# Tuning a nanobody against a RelE/ParE family toxin

The target is a type II toxin-antitoxin system RelE/ParE family toxin from Planctomycetia.

Target sequence: MFEYEWLEPILDKLTRIYVSLDVPSRDRMAGAVEGFNARLASEPLDVGESRVGGYRVAFVSVLMITFHVNLTTRRVRVTDVIRFGR

Starting nanobody, numbered sequentially along the chain: QVQLVESGGGLVQAGGSLRLSCAASGAISSILVMTWFRQAPGKEREFVAAVNILVGKTTYLPSVKGRFTISRDNAKNTVYLQMSSLKPEDTAVYYCGGSTGRDARDEEDYDYWGQGTQVTVSS

Backbone model:
Amino acid sequence: MFEYEWLEPILDKLTRIYVSLDVPSRDRMAGAVEGFNARLASEPLDVGESRVGGYRVAFVSVLMITFHVNLTTRRVRVTDVIRFGR
Amino acid sequence: QVQLVESGGGLVQAGGSLRLSCAASGAISSILVMTWFRQAPGKEREFVAAVNILVGKTTYLPSVKGRFTISRDNAKNTVYLQMSSLKPEDTAVYYCGGSTGRDARDEEDYDYWGQGTQVTVSS
């Protein structure tokens, strides 16, 4: 329904966070990210909280994820990710 | 210490479909990319498709794009290759590979390989 994309620098950041985690935490984060991506594809406006300019912020596992929803093109772009919490 | 096991190969008529499976076991949390390569008799291994485990980003050999779909089932640690509109030139041994690097593009970038499964497409 929507196409989603993680921009390459952001995928690099996600990868660095992932490899810093122990095995059980990696499994939990990977599962949470999979669920998040599925929601971006189906109902991105129900994910997280809105910000200005079509941007939204969601908390997923230990991550804070910023993404942009373009309703005209039906595209979602993940534009930032940081480790949030411990 | 990762093991990859392919299955689902066989003989199929041109225009037909097959689904290949690659089950991963062992220390699989280090795998960032899963791939399918193929090798026809007398040829080098050829990249077919890859999927990034973290975000599901896929890439395809141009000649199979639109006909083949790579996907994964996280709960089963299994990657699939759904092949449709098969042609005789798709005949090859198909190999599943896994890489610990994010930018795995060439055969040399993959750390683990399965034993292969034969796909034969008759005209």

Every structure and outcome here is a computer prediction, and none has been measured in the lab.

## Mutant 1: D106->K/E107->P

The modelled interface is essentially unchanged, so the starting design remains the current lead. Both positions lie in the nanobody's CDR3 and make no stable contact with the toxin before or after, which may be why removing their negative charges matters so little.

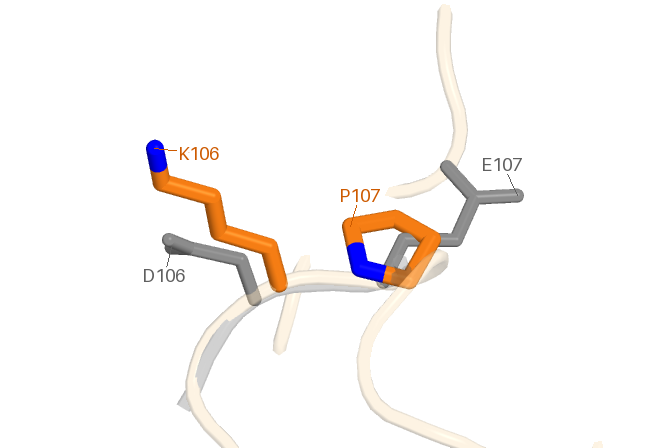
D106->K/E107->P, with old side chains in gray and new ones in orange; target residues, blue in these close-ups, are too distant to appear. Only one of the repeated predictions is pictured each time, with dashes for its possible hydrogen bonds; the description keeps to bonds found in a majority of the models.

## Mutant 2: L54->V/K57->T

The modelled interface deteriorates sharply. In the lead's CDR2, L54 rests against the toxin's L14 and Y18, while K57 forms a salt bridge with its E8. The mutant cannot be placed reliably on the target. Valine has less reach and threonine has no charge, so either loss could be responsible.

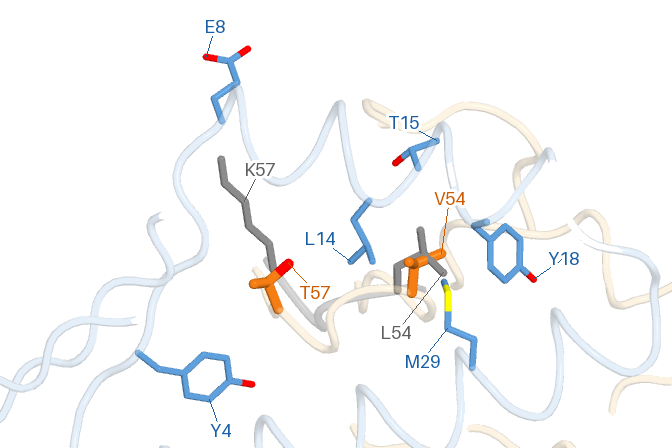
L54->V/K57->T near the target's E8, L14 and Y18.

## Mutant 3: S29->I

This change is computed to be unfavorable. S29, in CDR1, makes a backbone hydrogen bond with the toxin's Y18, and with isoleucine there the binding mode becomes uncertain. A backbone bond could in principle survive substitution, so the larger, branched side chain may crowd the site or reshape the loop.

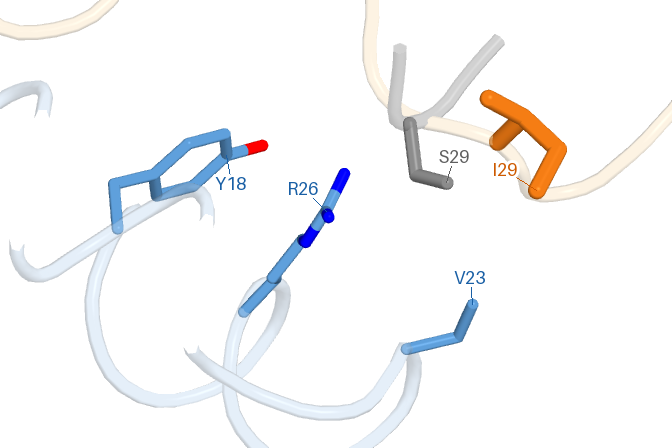
S29->I beside the target's Y18, V23 and R26.

## Mutant 4: L54->W/R102->Y

The modelled interface deteriorates, and no dependable arrangement emerges. In the lead, R102 of CDR3 forms salt bridges with the toxin's E8 and D12 and lies against its L11 and T15. Tyrosine gives up that charge, while tryptophan may be too bulky where L54 meets the target's L14 and Y18. The two effects cannot be separated.

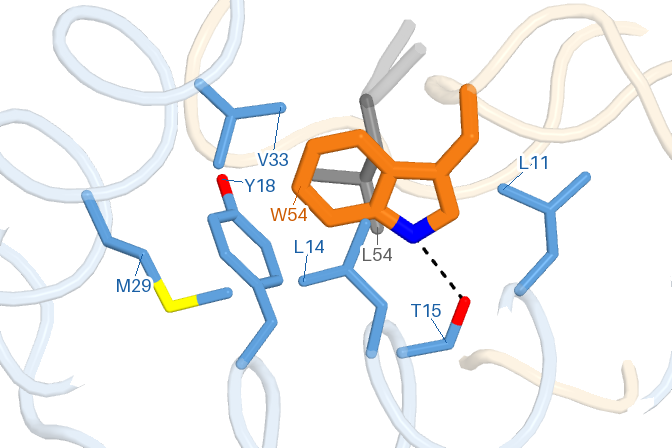
L54->W among the target's L11, L14, T15 and Y18.

## Mutant 5: I28->V/R105->K

The modelled interface improves, and this becomes the current lead. Neither position 28 in CDR1 nor 105 in CDR3 holds a contact with the toxin, before or after. The nanobody's S29 does gain packing against the target's R26, so a small loop adjustment is plausible, though neither change can be credited alone.

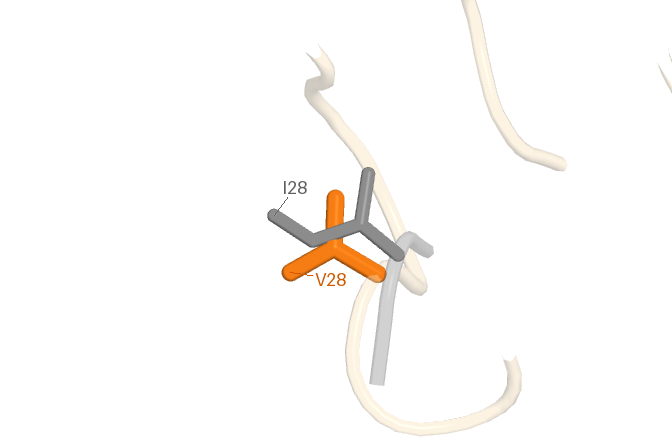
I28->V, with no target residue near enough to draw.

## Mutant 6: V33->L/K105->R

The pair is computed to be unfavorable and is dropped. It enlarges a CDR1 side chain and restores the original arginine in CDR3. Neither position engages the toxin in either form, so the contacts offer no explanation.

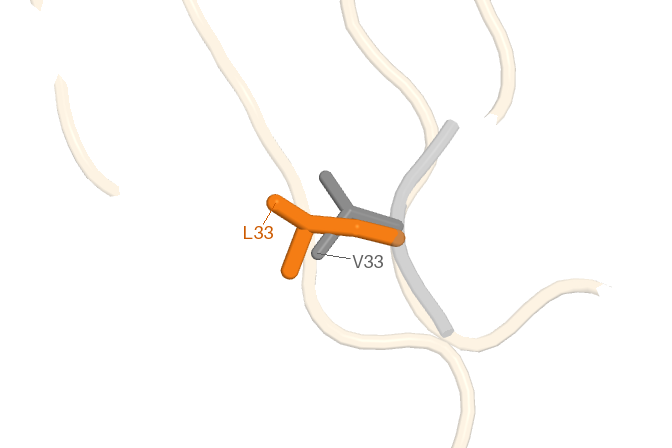
V33->L, with no target residue in range.

## Mutant 7: V33->L/G101->N

Here the modelled interface improves, and both changes join the current lead. Again, neither the old nor the new residues make lasting contact with the toxin. Replacing glycine might stiffen CDR3 next to R102, but that is conjecture. V33->L has now appeared in both a setback and a gain, leaving its own effect unclear.

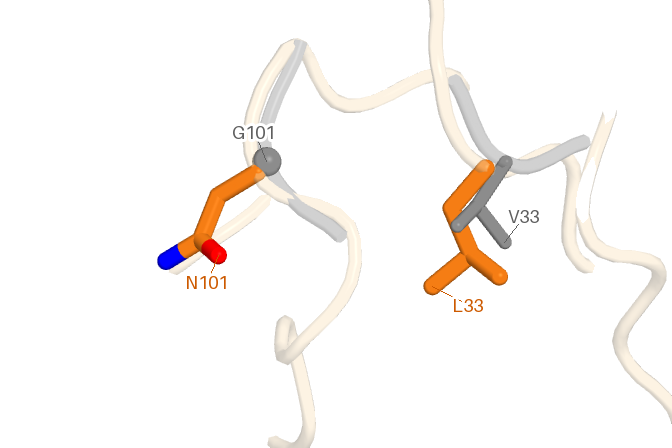
V33->L/G101->N, with no target residue close by.

## Mutant 8: S30->F/V55->F

These changes are computed to be strongly unfavorable. In the lead, S30 of CDR1 only grazes the toxin's R26, while V55 of CDR2 nestles against its W6 and L11 and makes a backbone hydrogen bond with its Y4. The mutant finds no convincing fit, perhaps because one or both phenyl rings need more room than is available.

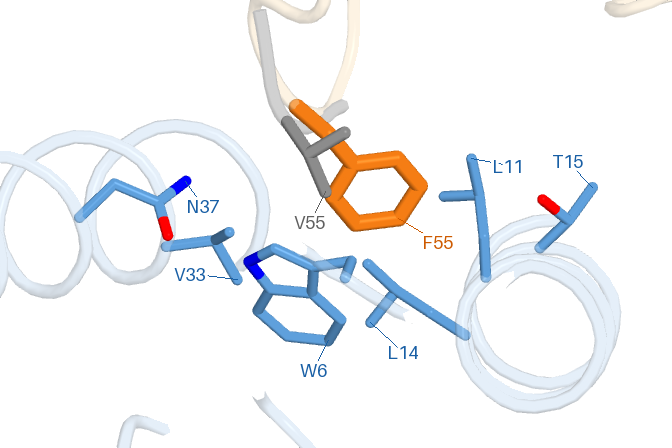
V55->F laid onto the earlier design's pose, near the target's W6, L11, L14 and V33.

## Mutant 9: D103->L

The modelled interface improves, giving a new current lead. D103, in CDR3, holds a negative charge close to the toxin's equally negative E8 and D12. Leucine merely brushes E8, so the gain probably comes from relieving repulsion more than from new packing.

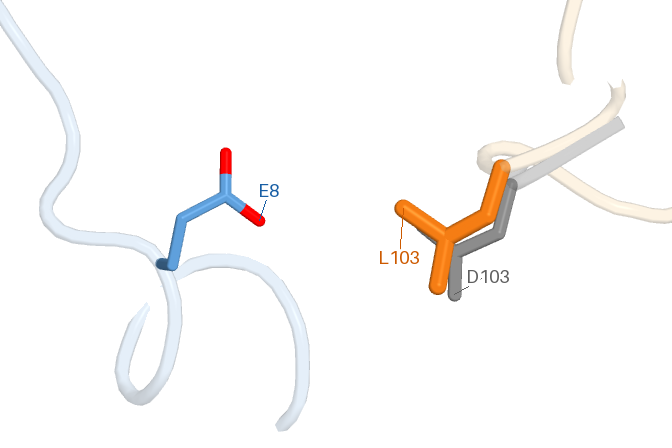
D103->L next to the target's E8.

## Mutant 10: S29->T/R102->T

A large deterioration of the modelled interface follows, with no trustworthy placement. In the current lead, S29 makes backbone hydrogen bonds with the toxin's Y18 and R26, and R102 pairs with its E8 and D12 while touching its L11. Threonine adds a branch at the first site and removes charge and reach at the second, and either could hurt.

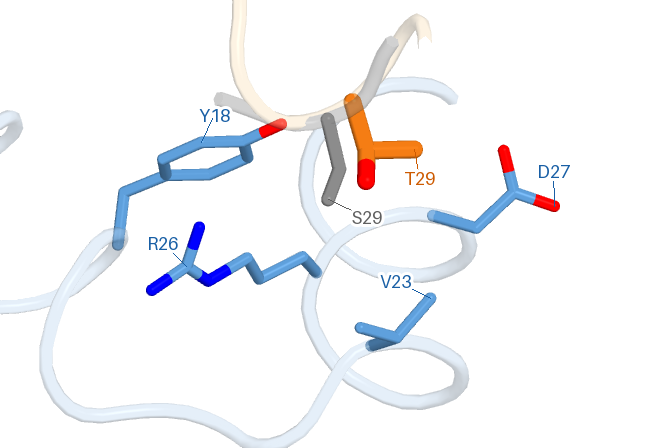
S29->T beside the target's Y18, V23, R26 and D27.

## Mutant 11: E107->P

This change is computed to be neutral and is not kept. As in mutant 1, neither glutamate nor proline at this CDR3 position stays in touch with the toxin, suggesting a tolerant site.

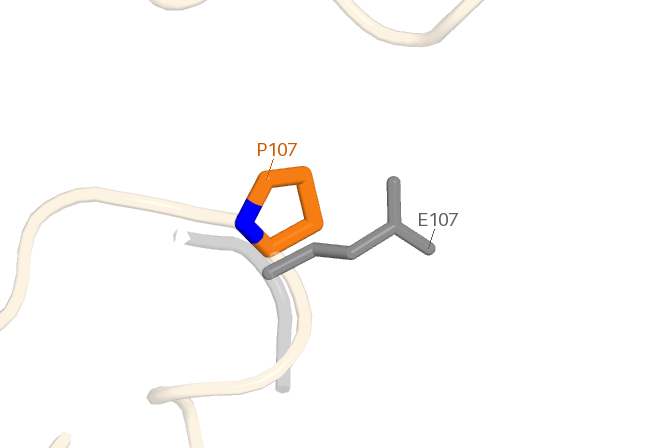
E107->P, with no target residue near enough to show.

## Mutant 12: N52->Y/R102->F

The modelled interface deteriorates badly. N52, in CDR2, makes slight contact with the toxin's L11, which tyrosine does not keep. F102 lies against the target's L11, D12 and T15 but cannot form arginine's salt bridges.

Elsewhere, the nanobody's K57 loses its salt bridge with the target's E8, and S29 loses its backbone bond with the target's R26. Packing alone seems a poor substitute for charge, although N52->Y may share the blame.

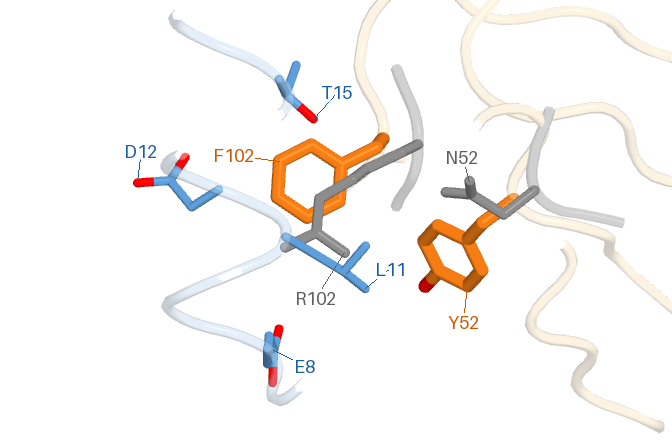
N52->Y/R102->F near the target's E8, L11, D12 and T15.

## Mutant 13: L32->Y/R102->V

This pair is computed to be highly unfavorable, leaving the complex poorly defined. L32, in CDR1, normally leans on the toxin's Y18, where a larger, more polar tyrosine may fit less well. Valine at 102 also cannot pair with the target's E8 and D12.

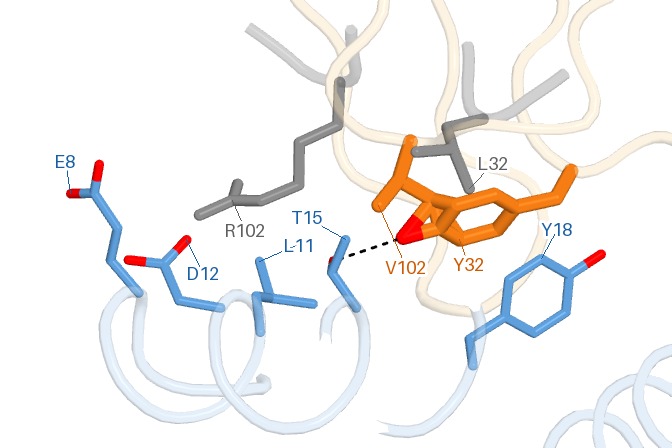
L32->Y/R102->V with the target's E8, L11, D12, T15 and Y18.

## Mutant 14: S29->E/R102->K

The modelled interface deteriorates steeply, and the nanobody's position is again uncertain. Lysine keeps the positive charge but lacks arginine's broad guanidinium group, which may help span the toxin's E8 and D12. Glutamate also adds bulk and charge where S29 meets the target's Y18 and R26, so this is not a clean test of lysine.

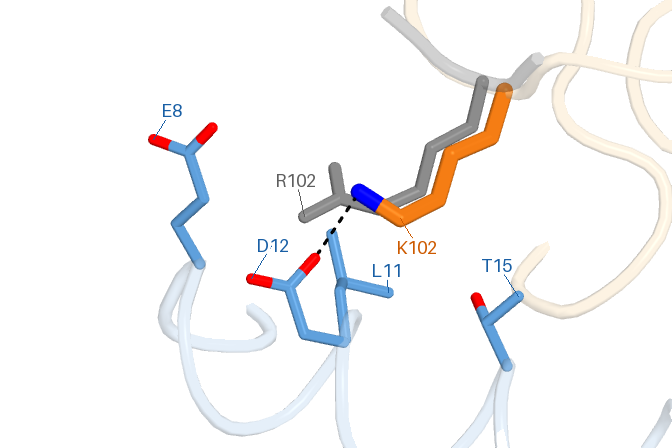
R102->K facing the target's E8, L11, D12 and T15.

## Mutant 15: R102->H

On its own, this change is computed to be unfavorable. Histidine sits against the toxin's L11, D12 and T15 and hydrogen-bonds with D12, and the nanobody's N52 gains packing on that same L11. However, arginine's salt bridges disappear, as does the one from the nanobody's K57 to the target's E8. A shorter, mostly neutral side chain apparently serves this acidic patch less well.

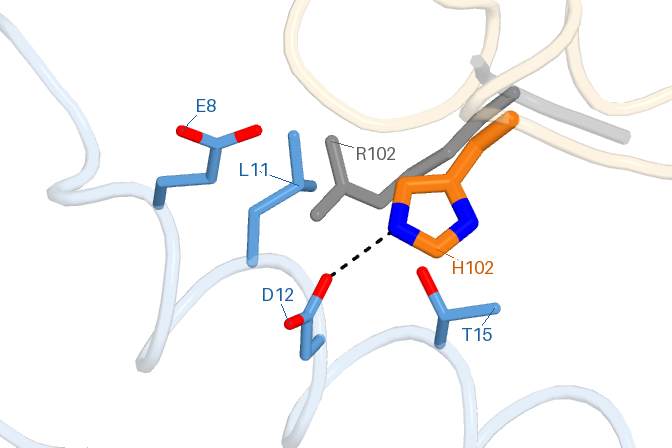
R102->H against the target's E8, L11, D12 and T15.

## Mutant 16: S30->A/V55->L

The modelled interface deteriorates severely, with no credible binding mode. Alanine removes the hydroxyl from S30, which only skims the toxin's R26. Leucine lengthens V55 where it meets the target's Y4, W6 and L11. Together with mutant 8, this suggests a snug site for valine, but S30 changes in both mutants and could also matter.

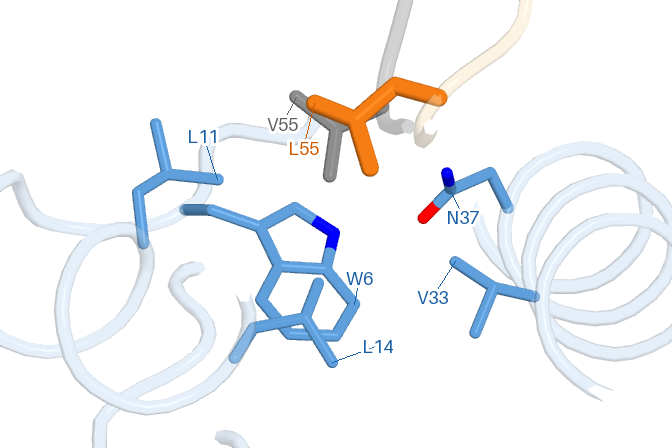
V55->L near the target's W6, L11, L14 and V33.

## What this target wants

The best design overall is mutant 9, carrying I28->V/V33->L/G101->N/D103->L/R105->K. Its modelled interface is much improved over the start, though the predicted arrangement is only moderately certain.

Final sequence: QVQLVESGGGLVQAGGSLRLSCAASGAVSSILLMTWFRQAPGKEREFVAAVNILVGKTTYLPSVKGRFTISRDNAKNTVYLQMSSLKPEDTAVYYCGGSTNRLAKDEEDYDYWGQGTQVTVSS

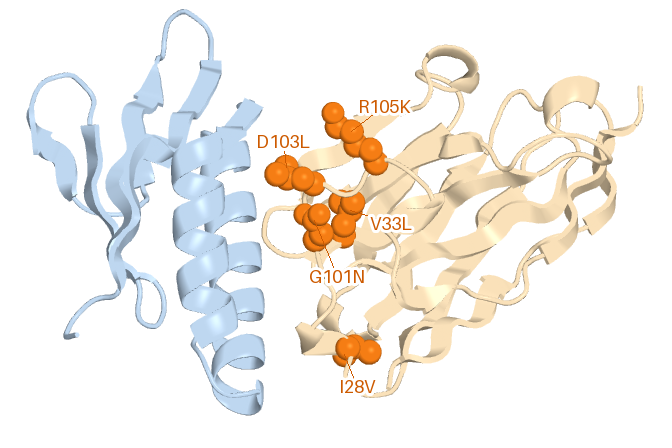
The final complex, with the target pale blue, the nanobody pale orange and side chains that differ from the start as orange spheres.

The predictions favor positive charge facing the toxin's acidic helix residues: nanobody R102 toward E8 and D12, and K57 toward E8. They also favor uncharged leucine over aspartate at nanobody position 103.

For the target's hydrophobic surface, they favor modest aliphatic side chains: nanobody L32 on Y18, L54 on L14 and Y18, and V55 on W6 and L11. Backbone hydrogen bonds complete the interface, from V55 to the target's Y4 and from a small S29 to its Y18 and R26.

In the nanobody, the predictions argue against replacing R102, enlarging S29 or placing negative charge near the target's E8 and D12. Resizing L32, L54 or V55 also looks risky, although each is tested only alongside another change. The computed gains all come from leaving these contact residues intact and adjusting positions around them.